# Fitting an antibody to a Deinococcus winged helix-turn-helix protein

This site on a Deinococcus winged helix-turn-helix domain-containing protein posed a mixed chemical problem. Valines and aromatic rings lay among acids and arginines, so an antibody had to cover greasy surface without leaving buried charges unpaired.

Target: MSLPGGFTLQFLRREVTDPAGAALPLTPREFGLLEGFALQPERASSREELISRIWAGQPEVDSRVVDVYVGNLRRKLGEGVIVTVRGYGYRLGERGA

Starting antibody Fv: VH: EVQLVESGGGLVQPGGSLRLSCAASGFTISNAWMHWVRQSPGKGLEWVARIKPSDGDIRYADSVKGRFTISADTSKNTAYLQMNSLRAEDTAIYYCSREDDESPLEFAYWGQGTLVTVSS VL: DIQMTQSPILLSASVGDRVTITCRASQDVEIFVAWYQQRTNGSPRLLIYSADQLQSGVPSRFSGSRSGTDFTLTISSLQPEDIADYYCQQIFLAKATFGAGTKVEIK

Structure prediction before any mutation:
């Protein structure tokens, strides 16, 4: 699946490749969060929805851990990979916007 | 320069009340995550409460829930901890702390603390 | 609630020694552990965040690491100014909790 910034999400290999085709290391949690956005690319999700979906069964997890992992993804994939929906949460960035 | 100054500590009898203040300078508290953390003599650190004033996101430790109220007055750039039904085990130095702007969940800034003594 | 079990309670070492403080979380807290230094009569000072990230202005002799639910603060070469109490903290849950602390002294 093509991502913003020329990156590619490889679902079966569970990896991301950069525009040159080299593997970009993501932690399992970073990959899981990115995968969650990519499976619903037009859906904006609140922090609480992301906790419920990705940290299922752990309702006491601080919803702000999402912000930390979004920051990690932006550092690795570029600022455009995840878009902040002001006052709501996050969504996947648009390819070629 | 970020500064946090706690005040309002003192000696109080069991069952009494105190209101602690945390005067902030060098930043605006409205969008900051502000915390109260206490430290008992001879004991370690214990998180007490947090607030983000703009969102009204408030959480308490179980040991103080129902007795303590965290609040903020953004016009005075000050956070507060109203402590009611005080017990001897609430005796501690109370610190005000702020998270870092760019790295959430990091207690990067601390005041010097204010001592609360609950004793007959 | 998550319990943070810190060891040792007291660590006595010589200047120049490599010292290690361990903190075990009672359940998975992912990377969300911080380490603090507190000198006598001082306020806590953040050293390490996100398990292994060095806070700005902290000497490079301090480092953090994670292995599952075990977290380690290392001082590669103990200095006299490192005499302090050290605390770990989990912030994975909204109800943050601290370890009981480790007193570091020079023998």
């Amino acid at each position: 699946m093509s991502l913003p910034g020329g990156f590619t999400l490889q679902f079966l290999r569970r990896e991301v490749t950069d525009p040159a085709g080299a593997a970009l290391p993501l932690t399992p949690r970073e990959f899981g969060l990115l995968e969650g956005f990519a499976l619903q690319p037009e859906r904006a999700s609140s922090r609480e929805e992301l906790i419920s979906r990705i940290w299922a069964g752990q309702p006491e997890v601080d919803s702000r851990v999402v912000d930390v992992y979004v920051g990690n993804l932006r550092r690795k994939l570029g600022e455009g990979v995840i878009v902040t929906v002001r006052g709501y949460g996050y969504r996947l960035g648009e390819r070629g916007a | 320069e970020v500064q946090l100054v706690e005040s309002g500590g003192g000696l109080v009898q069991p069952g009494g009340s105190l209101r602690l203040s945390c005067a902030a300078s060098g930043f605006t508290i409205s969008n900051a995550w502000m915390h109260w953390v206490r430290q008992s003599p001879g004991k370690g650190l214990e998180w007490v409460a947090r607030i983000k004033p703009s969102d009204g996101d408030i959480r308490y430790a179980d040991s103080v829930k129902g007795r303590f109220t965290i609040s903020a007055d953004t016009s005075k750039n000050t956070a507060y901890l109203q402590m009611n039904s005080l017990r001897a085990e609430d005796t501690a130095i109370y610190y005000c702390s702020r998270e870092d702007d760019e790295s959430p969940l990091e207690f990067a800034y601390w005041g010097q603390g204010t001592l609360v003594t609950v004793s007959s | 609630d998550i319990q943070m079990t810190q060891s040792p309670i007291l660590l006595s070492a010589s200047v120049g020694d490599r010292v290690t403080i361990t903190c075990r979380a009672s359940q998975d807290v992912e990377i969300f552990v911080a380490w603090y230094q507190q000198r006598t009569n001082g306020s806590p000072r953040l050293l390490i965040y996100s398990a292994d990230q060095l806070q700005s202005g902290v000497p490079s002799r301090f480092s953090g690491s994670r292995s599952g639910t075990d977290f380690t603060l290392t001082i590669s070469s103990l200095q006299p100014e490192d005499i302090a109490d050290y605390y770990c903290q989990q912030i994975f849950l909204a109800k943050a909790t601290f370890g009981a602390g480790t007193k570091v002294e020079i023998k």

All structures and binding effects here were computed, not measured. Numbering runs sequentially along each chain, and each variant was made from the parent, the best design at that point.

## Heavy-chain Arg50 to Lys; light-chain Glu30 to Asn, Ile91 to Leu, Leu93 to Ala

Heavy-chain Arg50 formed a salt bridge with target Asp62, which light-chain Ile91 grazed. Light-chain Glu30 paired with target Arg29 and hydrogen-bonded to Trp55 and Tyr69, while light-chain Leu93 rested against target Glu60 and Val61.

Predicted affinity decreased sharply, and no reliable binding geometry emerged. Disrupted charge pairing was a plausible cause, though no swap was isolated.

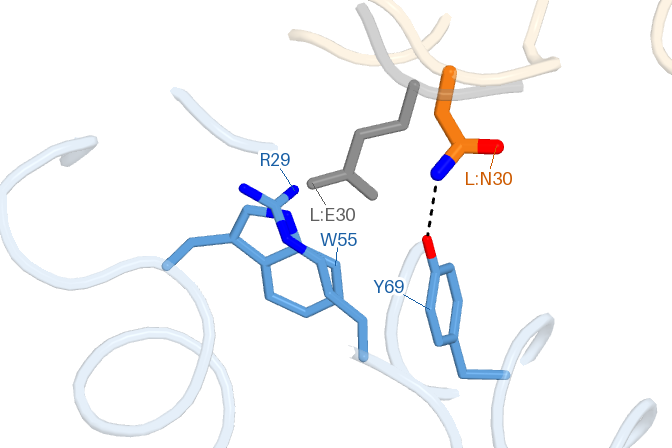
Light-chain Glu30 (gray) to Asn (orange), with target Arg29, Trp55 and Tyr69 in blue. In every panel, a dashed line is a polar contact in that particular model; a bond that most other predictions lack is treated as absent in the text.

## Heavy-chain Trp33 to Phe, Leu105 to Met; light-chain Phe92 to Val, Leu93 to Ile

Both heavy-chain residues contacted target Arg64, with Leu105 also reaching target Val65. Light-chain Phe92 covered target Trp55 and Val61 and shared a backbone hydrogen bond with Asp62; light-chain Leu93 met target Glu60 and Val61.

The result was a large decrease in predicted affinity. The heavy-chain contacts survived and even expanded, but light-chain Val92 lost the hydrogen bond and close packing, and Ile93 kept only target Glu60. A loosened CDR-L3 may have been responsible.

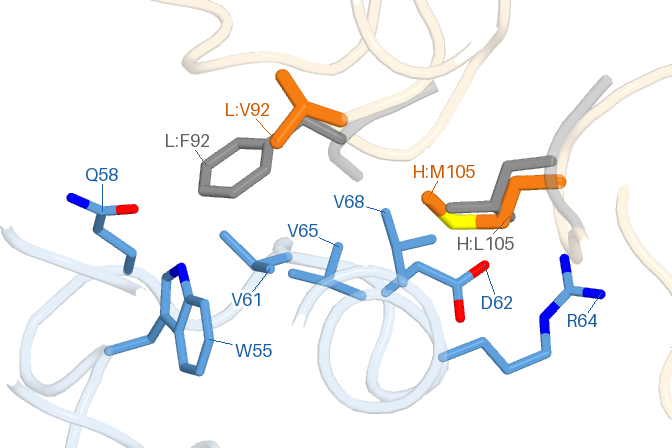
Light-chain Phe92 to Val and heavy-chain Leu105 to Met, near target Trp55, Val61, Asp62 and Arg64.

## Light-chain Ile91 to Val

This CDR-L3 isoleucine only brushed target Asp62. With valine, predicted affinity increased, and the variant became the parent. The contact remained marginal, so it did not explain the gain.

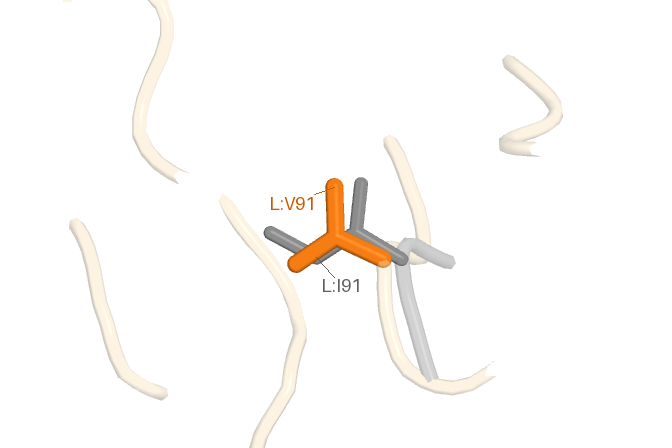
Light-chain Ile91 to Val, with no target residue near enough to draw.

## Heavy-chain Glu99 to Leu, Leu105 to Phe; light-chain Glu30 to Tyr

Heavy-chain Glu99 and light-chain Glu30 formed salt bridges with target Arg64 and Arg29, respectively. Heavy-chain Leu105 lay against target Arg64 and Val65.

Predicted affinity decreased steeply, and the antibody could not be placed with confidence. Removing both acids probably left the arginines without partners, though the bulky rings could also have interfered.

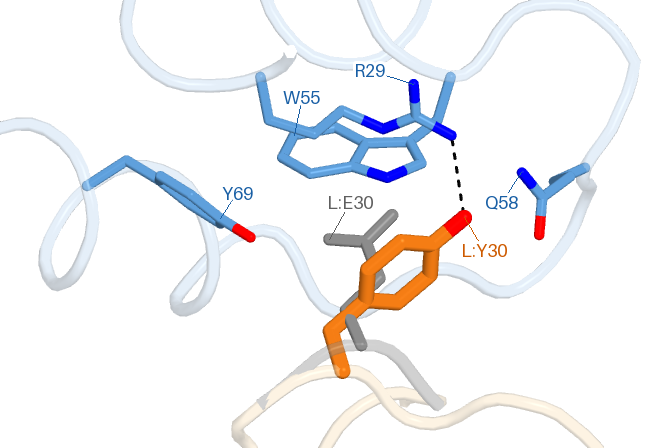
Light-chain Glu30 to Tyr, with target Arg29, Trp55, Gln58 and Tyr69.

## Heavy-chain Leu105 to Glu; light-chain Glu30 to His, Ser50 to Asn, Phe92 to Pro

Heavy-chain Leu105 and light-chain Phe92 covered target Val65 and Val61, respectively. Light-chain Glu30 paired with target Arg29, and light-chain Ser50 skimmed target Val68.

This variant suffered a large decrease in predicted affinity, with no dependable pose. Among several suspects, proline lacks a backbone NH and might have disturbed the pairing with target Asp62.

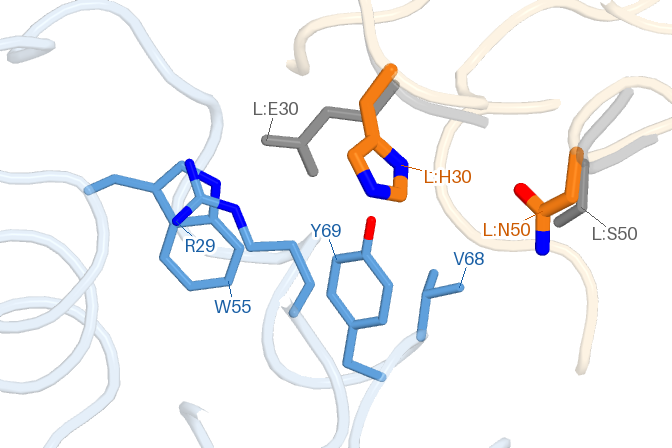
Light-chain Glu30 to His and Ser50 to Asn, overlaid on the parent's pose with target Arg29, Trp55, Val68 and Tyr69.

## Heavy-chain Arg50 to Asn; light-chain Glu30 to Ser, Phe32 to Ala, Ala94 to Thr

Heavy-chain Arg50 and light-chain Glu30 supplied salt bridges. Light-chain Phe32 spanned target Val65, Val68 and Tyr69, while light-chain Ala94 touched target Asp62 and hydrogen-bonded to the Glu60 backbone.

Predicted affinity decreased greatly, leaving the binding mode uncertain. Losing two charges and an aromatic face together was probably too much.

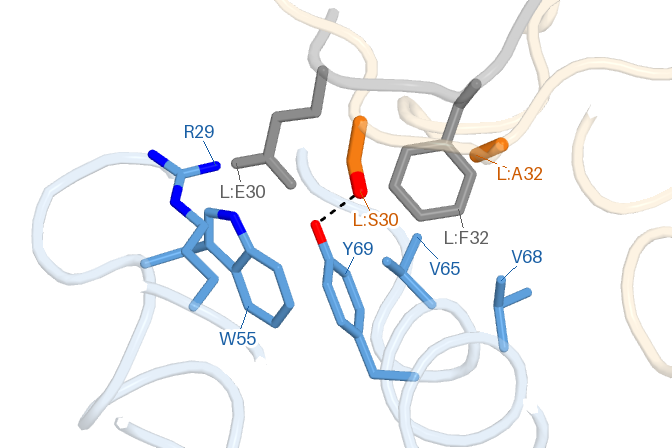
Light-chain Glu30 to Ser and Phe32 to Ala, with target Arg29, Trp55, Val65, Val68 and Tyr69.

## Light-chain Phe32 to Lys, Val91 to Tyr, Phe92 to Leu, Leu93 to Ile

Light-chain Phe32 sat on the target helix. The three CDR-L3 residues faced the loop containing target Val61 and Asp62.

A steep decrease in predicted affinity followed, without a trustworthy pose. Lysine seemed ill suited to the helix's hydrophobic patch, but its effect could not be separated from the others.

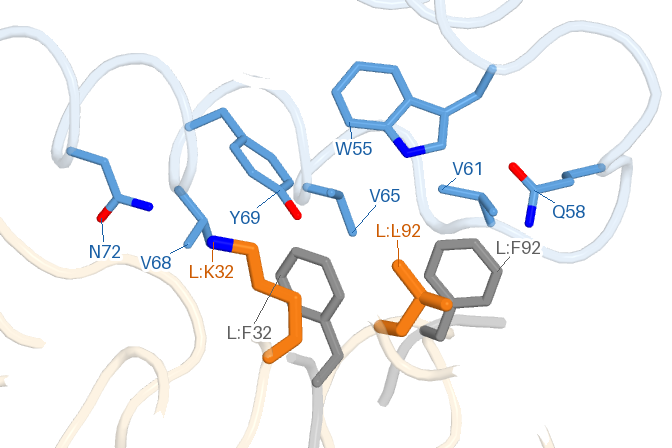
Light-chain Phe92 to Leu and Phe32 to Lys, near target Trp55, Val61, Val65, Val68 and Tyr69.

## Light-chain Phe32 to Ile, Ser50 to Thr, Phe92 to Met

In the parent, light-chain Phe32 covered the helical patch, Ser50 sat at its edge, and Phe92 contacted target Trp55 and Val61.

Predicted affinity decreased. Light-chain Ile32 kept the same partners, and Thr50 gained a hydrogen bond to target Arg75. Light-chain Met92 retained the backbone bond but lost target Trp55. The new contacts apparently fell short of replacing two rings.

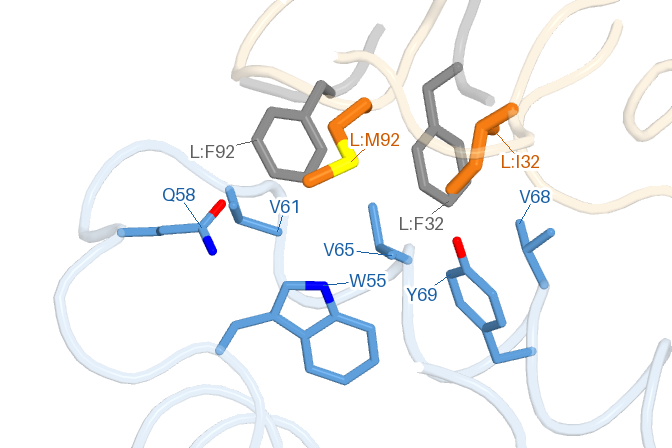
Light-chain Phe92 to Met and Phe32 to Ile, near target Trp55, Val61, Val65, Val68 and Tyr69.

## Heavy-chain Leu105 to Ser

This CDR-H3 leucine leaned on target Arg64 and Val65. The swap decreased predicted affinity. Serine only grazed target Arg64, suggesting that the lost nonpolar packing mattered.

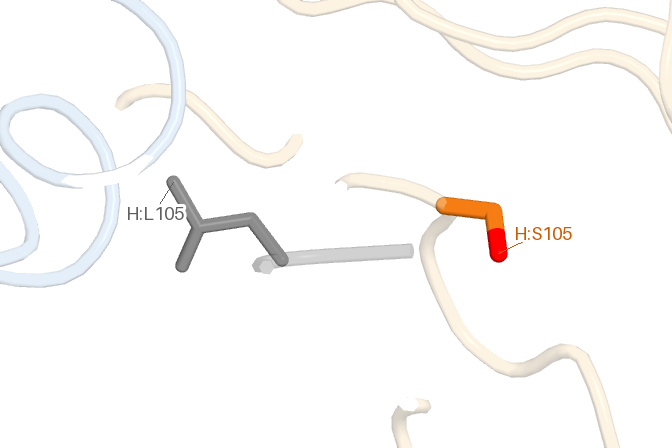
Heavy-chain Leu105 to Ser, with the parent overlaid on the new pose and no target residue near enough to draw.

## Heavy-chain Leu105 to Val

The same leucine, against target Arg64 and Val65, became a shorter hydrophobic residue. Predicted affinity decreased here too. Valine made no consistent target contact, so the position probably needed reach as well as greasiness.

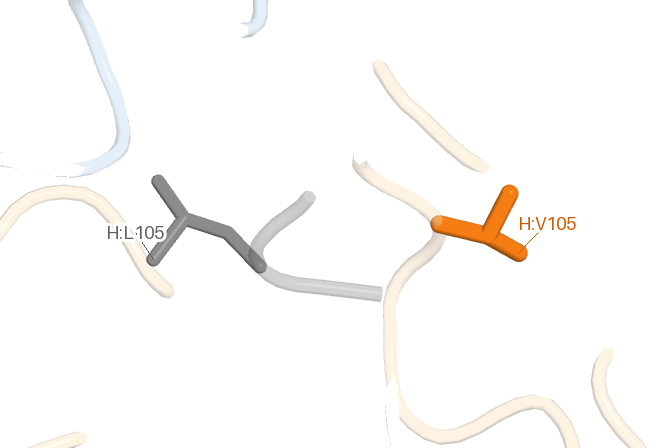
Heavy-chain Leu105 to Val, with the parent overlaid on the new pose and no target residue within drawing range.

## Light-chain Phe32 to Ile

This time the CDR-L1 ring over target Val65, Val68 and Tyr69 was replaced alone. Predicted affinity decreased sharply.

Isoleucine touched the same residues, but a flat ring presumably fitted them better. The milder loss when light-chain Thr50 and Met92 accompanied this swap suggested that one or both had partly compensated.

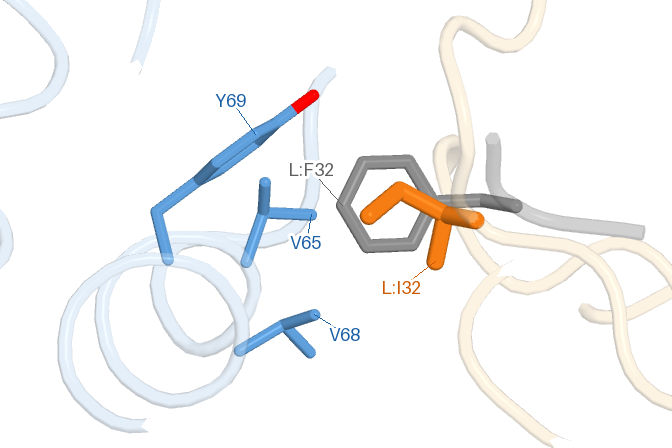
Light-chain Phe32 to Ile, with target Val65, Val68 and Tyr69.

## Light-chain Val91 to Arg, Phe92 to Ile, Leu93 to His

On the target, the old valine brushed Asp62, the phenylalanine covered Trp55 and Val61, and the leucine met Glu60 and Val61.

Predicted affinity was essentially unchanged, and the parent stayed. Light-chain Arg91 gained a salt bridge to target Asp62 but approached the like-charged Arg64. Light-chain Ile92 kept its backbone bond, His93 touched only target Glu60, and light-chain Ala94 lost its backbone bond. Gains and losses may have cancelled.

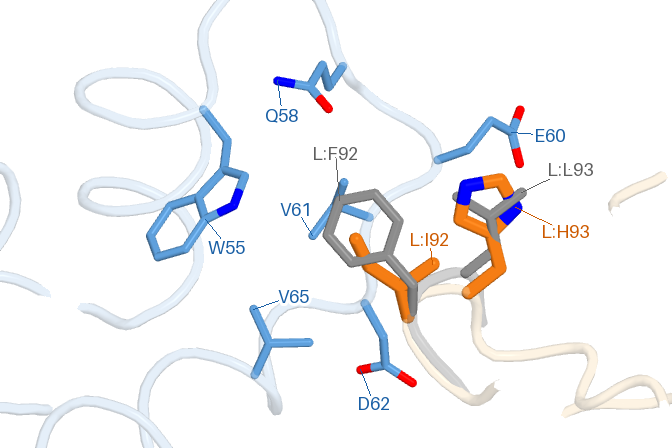
Light-chain Phe92 to Ile and Leu93 to His, near target Trp55, Glu60, Val61 and Asp62.

## Heavy-chain Ser103 to His, Pro104 to Val; light-chain Leu93 to Ser, Ala94 to Val

Heavy-chain Ser103 had no persistent contact, and Pro104 skimmed the target helix. Light-chain Leu93 and Ala94 lay along target Glu60 to Asp62.

Predicted affinity increased, and all four swaps were carried forward. Light-chain Ser93 still touched target Glu60; light-chain Val94 met target Asp62 but lost the backbone bond to Glu60. The heavy-chain replacements added no contacts, although neighboring Leu105 reached target Val68. The source of the gain remained unclear.

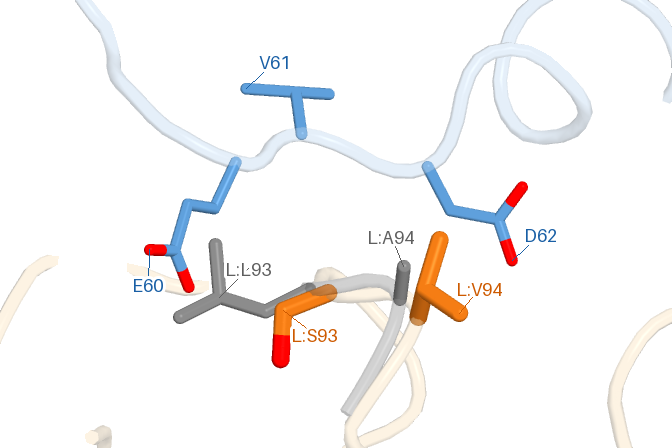
Light-chain Leu93 to Ser and Ala94 to Val, with target Glu60, Val61 and Asp62.

## Heavy-chain Val104 to Pro, Glu106 to Thr; light-chain Phe92 to Tyr

Heavy-chain Val104 grazed target Arg64, Asp67 and Val68, while heavy-chain Glu106 had no stable partner on the target. Light-chain Phe92 covered target Trp55 and Val61.

An increase in predicted affinity made this the new parent. The restored proline settled against target Asp67 and Val68, perhaps by stiffening CDR-H3, while threonine made no lasting contact. Light-chain Tyr92 kept target Val61 and the Asp62 backbone bond but lost Trp55. No single swap could be credited.

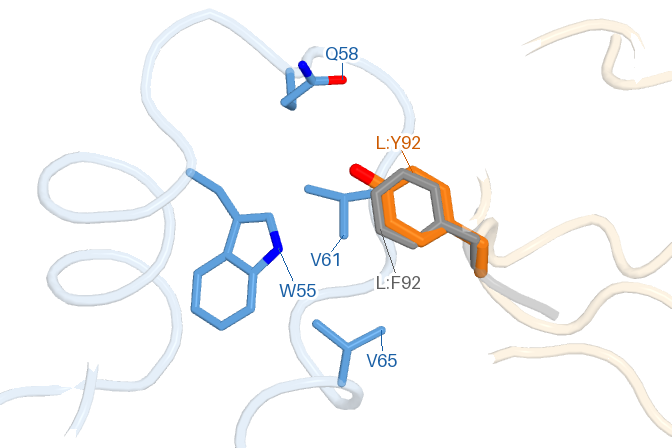
Light-chain Phe92 to Tyr, with target Trp55, Gln58, Val61 and Val65.

## Heavy-chain Pro104 to Gly, Leu105 to Met; light-chain Ser50 to Thr, Tyr92 to Gly

Both heavy-chain residues pressed against the target helix, which light-chain Ser50 skimmed. Light-chain Tyr92 covered target Val61.

Predicted affinity decreased greatly. Methionine touched more residues, but threonine found no steady partner and both glycines gave up close packing, although the backbone bond to target Asp62 survived. Lost surface and floppier loops were likely contributors.

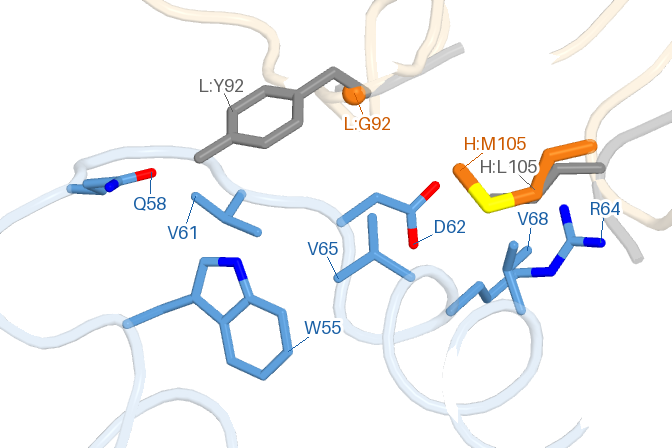
Heavy-chain Leu105 to Met and light-chain Tyr92 to Gly, near target Val61, Asp62, Arg64, Val65 and Val68.

## The best design and its retained swaps

The best design carried heavy-chain Ser103 to His and Glu106 to Thr, plus light-chain Ile91 to Val, Phe92 to Tyr, Leu93 to Ser and Ala94 to Val. Its predicted affinity was far above the start's, with a confidently modelled interface.

Final Fv: VH: EVQLVESGGGLVQPGGSLRLSCAASGFTISNAWMHWVRQSPGKGLEWVARIKPSDGDIRYADSVKGRFTISADTSKNTAYLQMNSLRAEDTAIYYCSREDDEHPLTFAYWGQGTLVTVSS VL: DIQMTQSPILLSASVGDRVTITCRASQDVEIFVAWYQQRTNGSPRLLIYSADQLQSGVPSRFSGSRSGTDFTLTISSLQPEDIADYYCQQVYSVKATFGAGTKVEIK

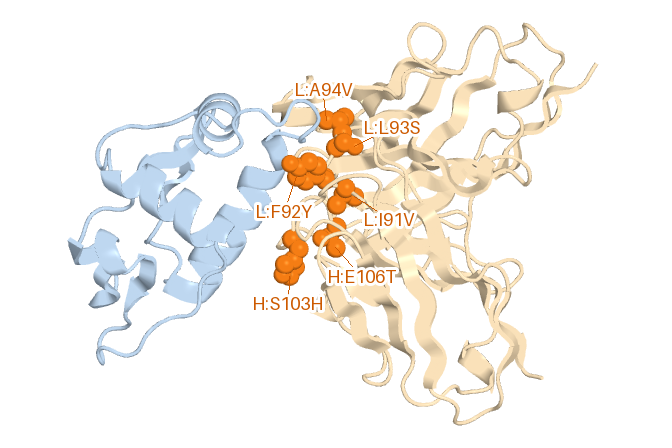
The final complex, with the target pale blue, the antibody pale orange and changed side chains as orange spheres.

## What this target wants from a binder

The predictions favored an aromatic ring at light-chain 32, over target Val65, Val68 and Tyr69, and leucine's reach at heavy-chain 105, against target Arg64 and Val65. Single swaps supported both.

With less direct evidence, they favored acids at light-chain 30 and heavy-chain 99 for target Arg29 and Arg64, and heavy-chain Arg50 for target Asp62. Light-chain 92 did best as an aromatic residue covering target Val61 with its backbone bond intact, while heavy-chain Trp33 and Pro104 added packing.

Light-chain 91, 93 and 94 and heavy-chain 103 and 106 offered room for tuning. The predictions argued against removing the salt bridges, shortening the central hydrophobic side chains or putting glycine at packing positions.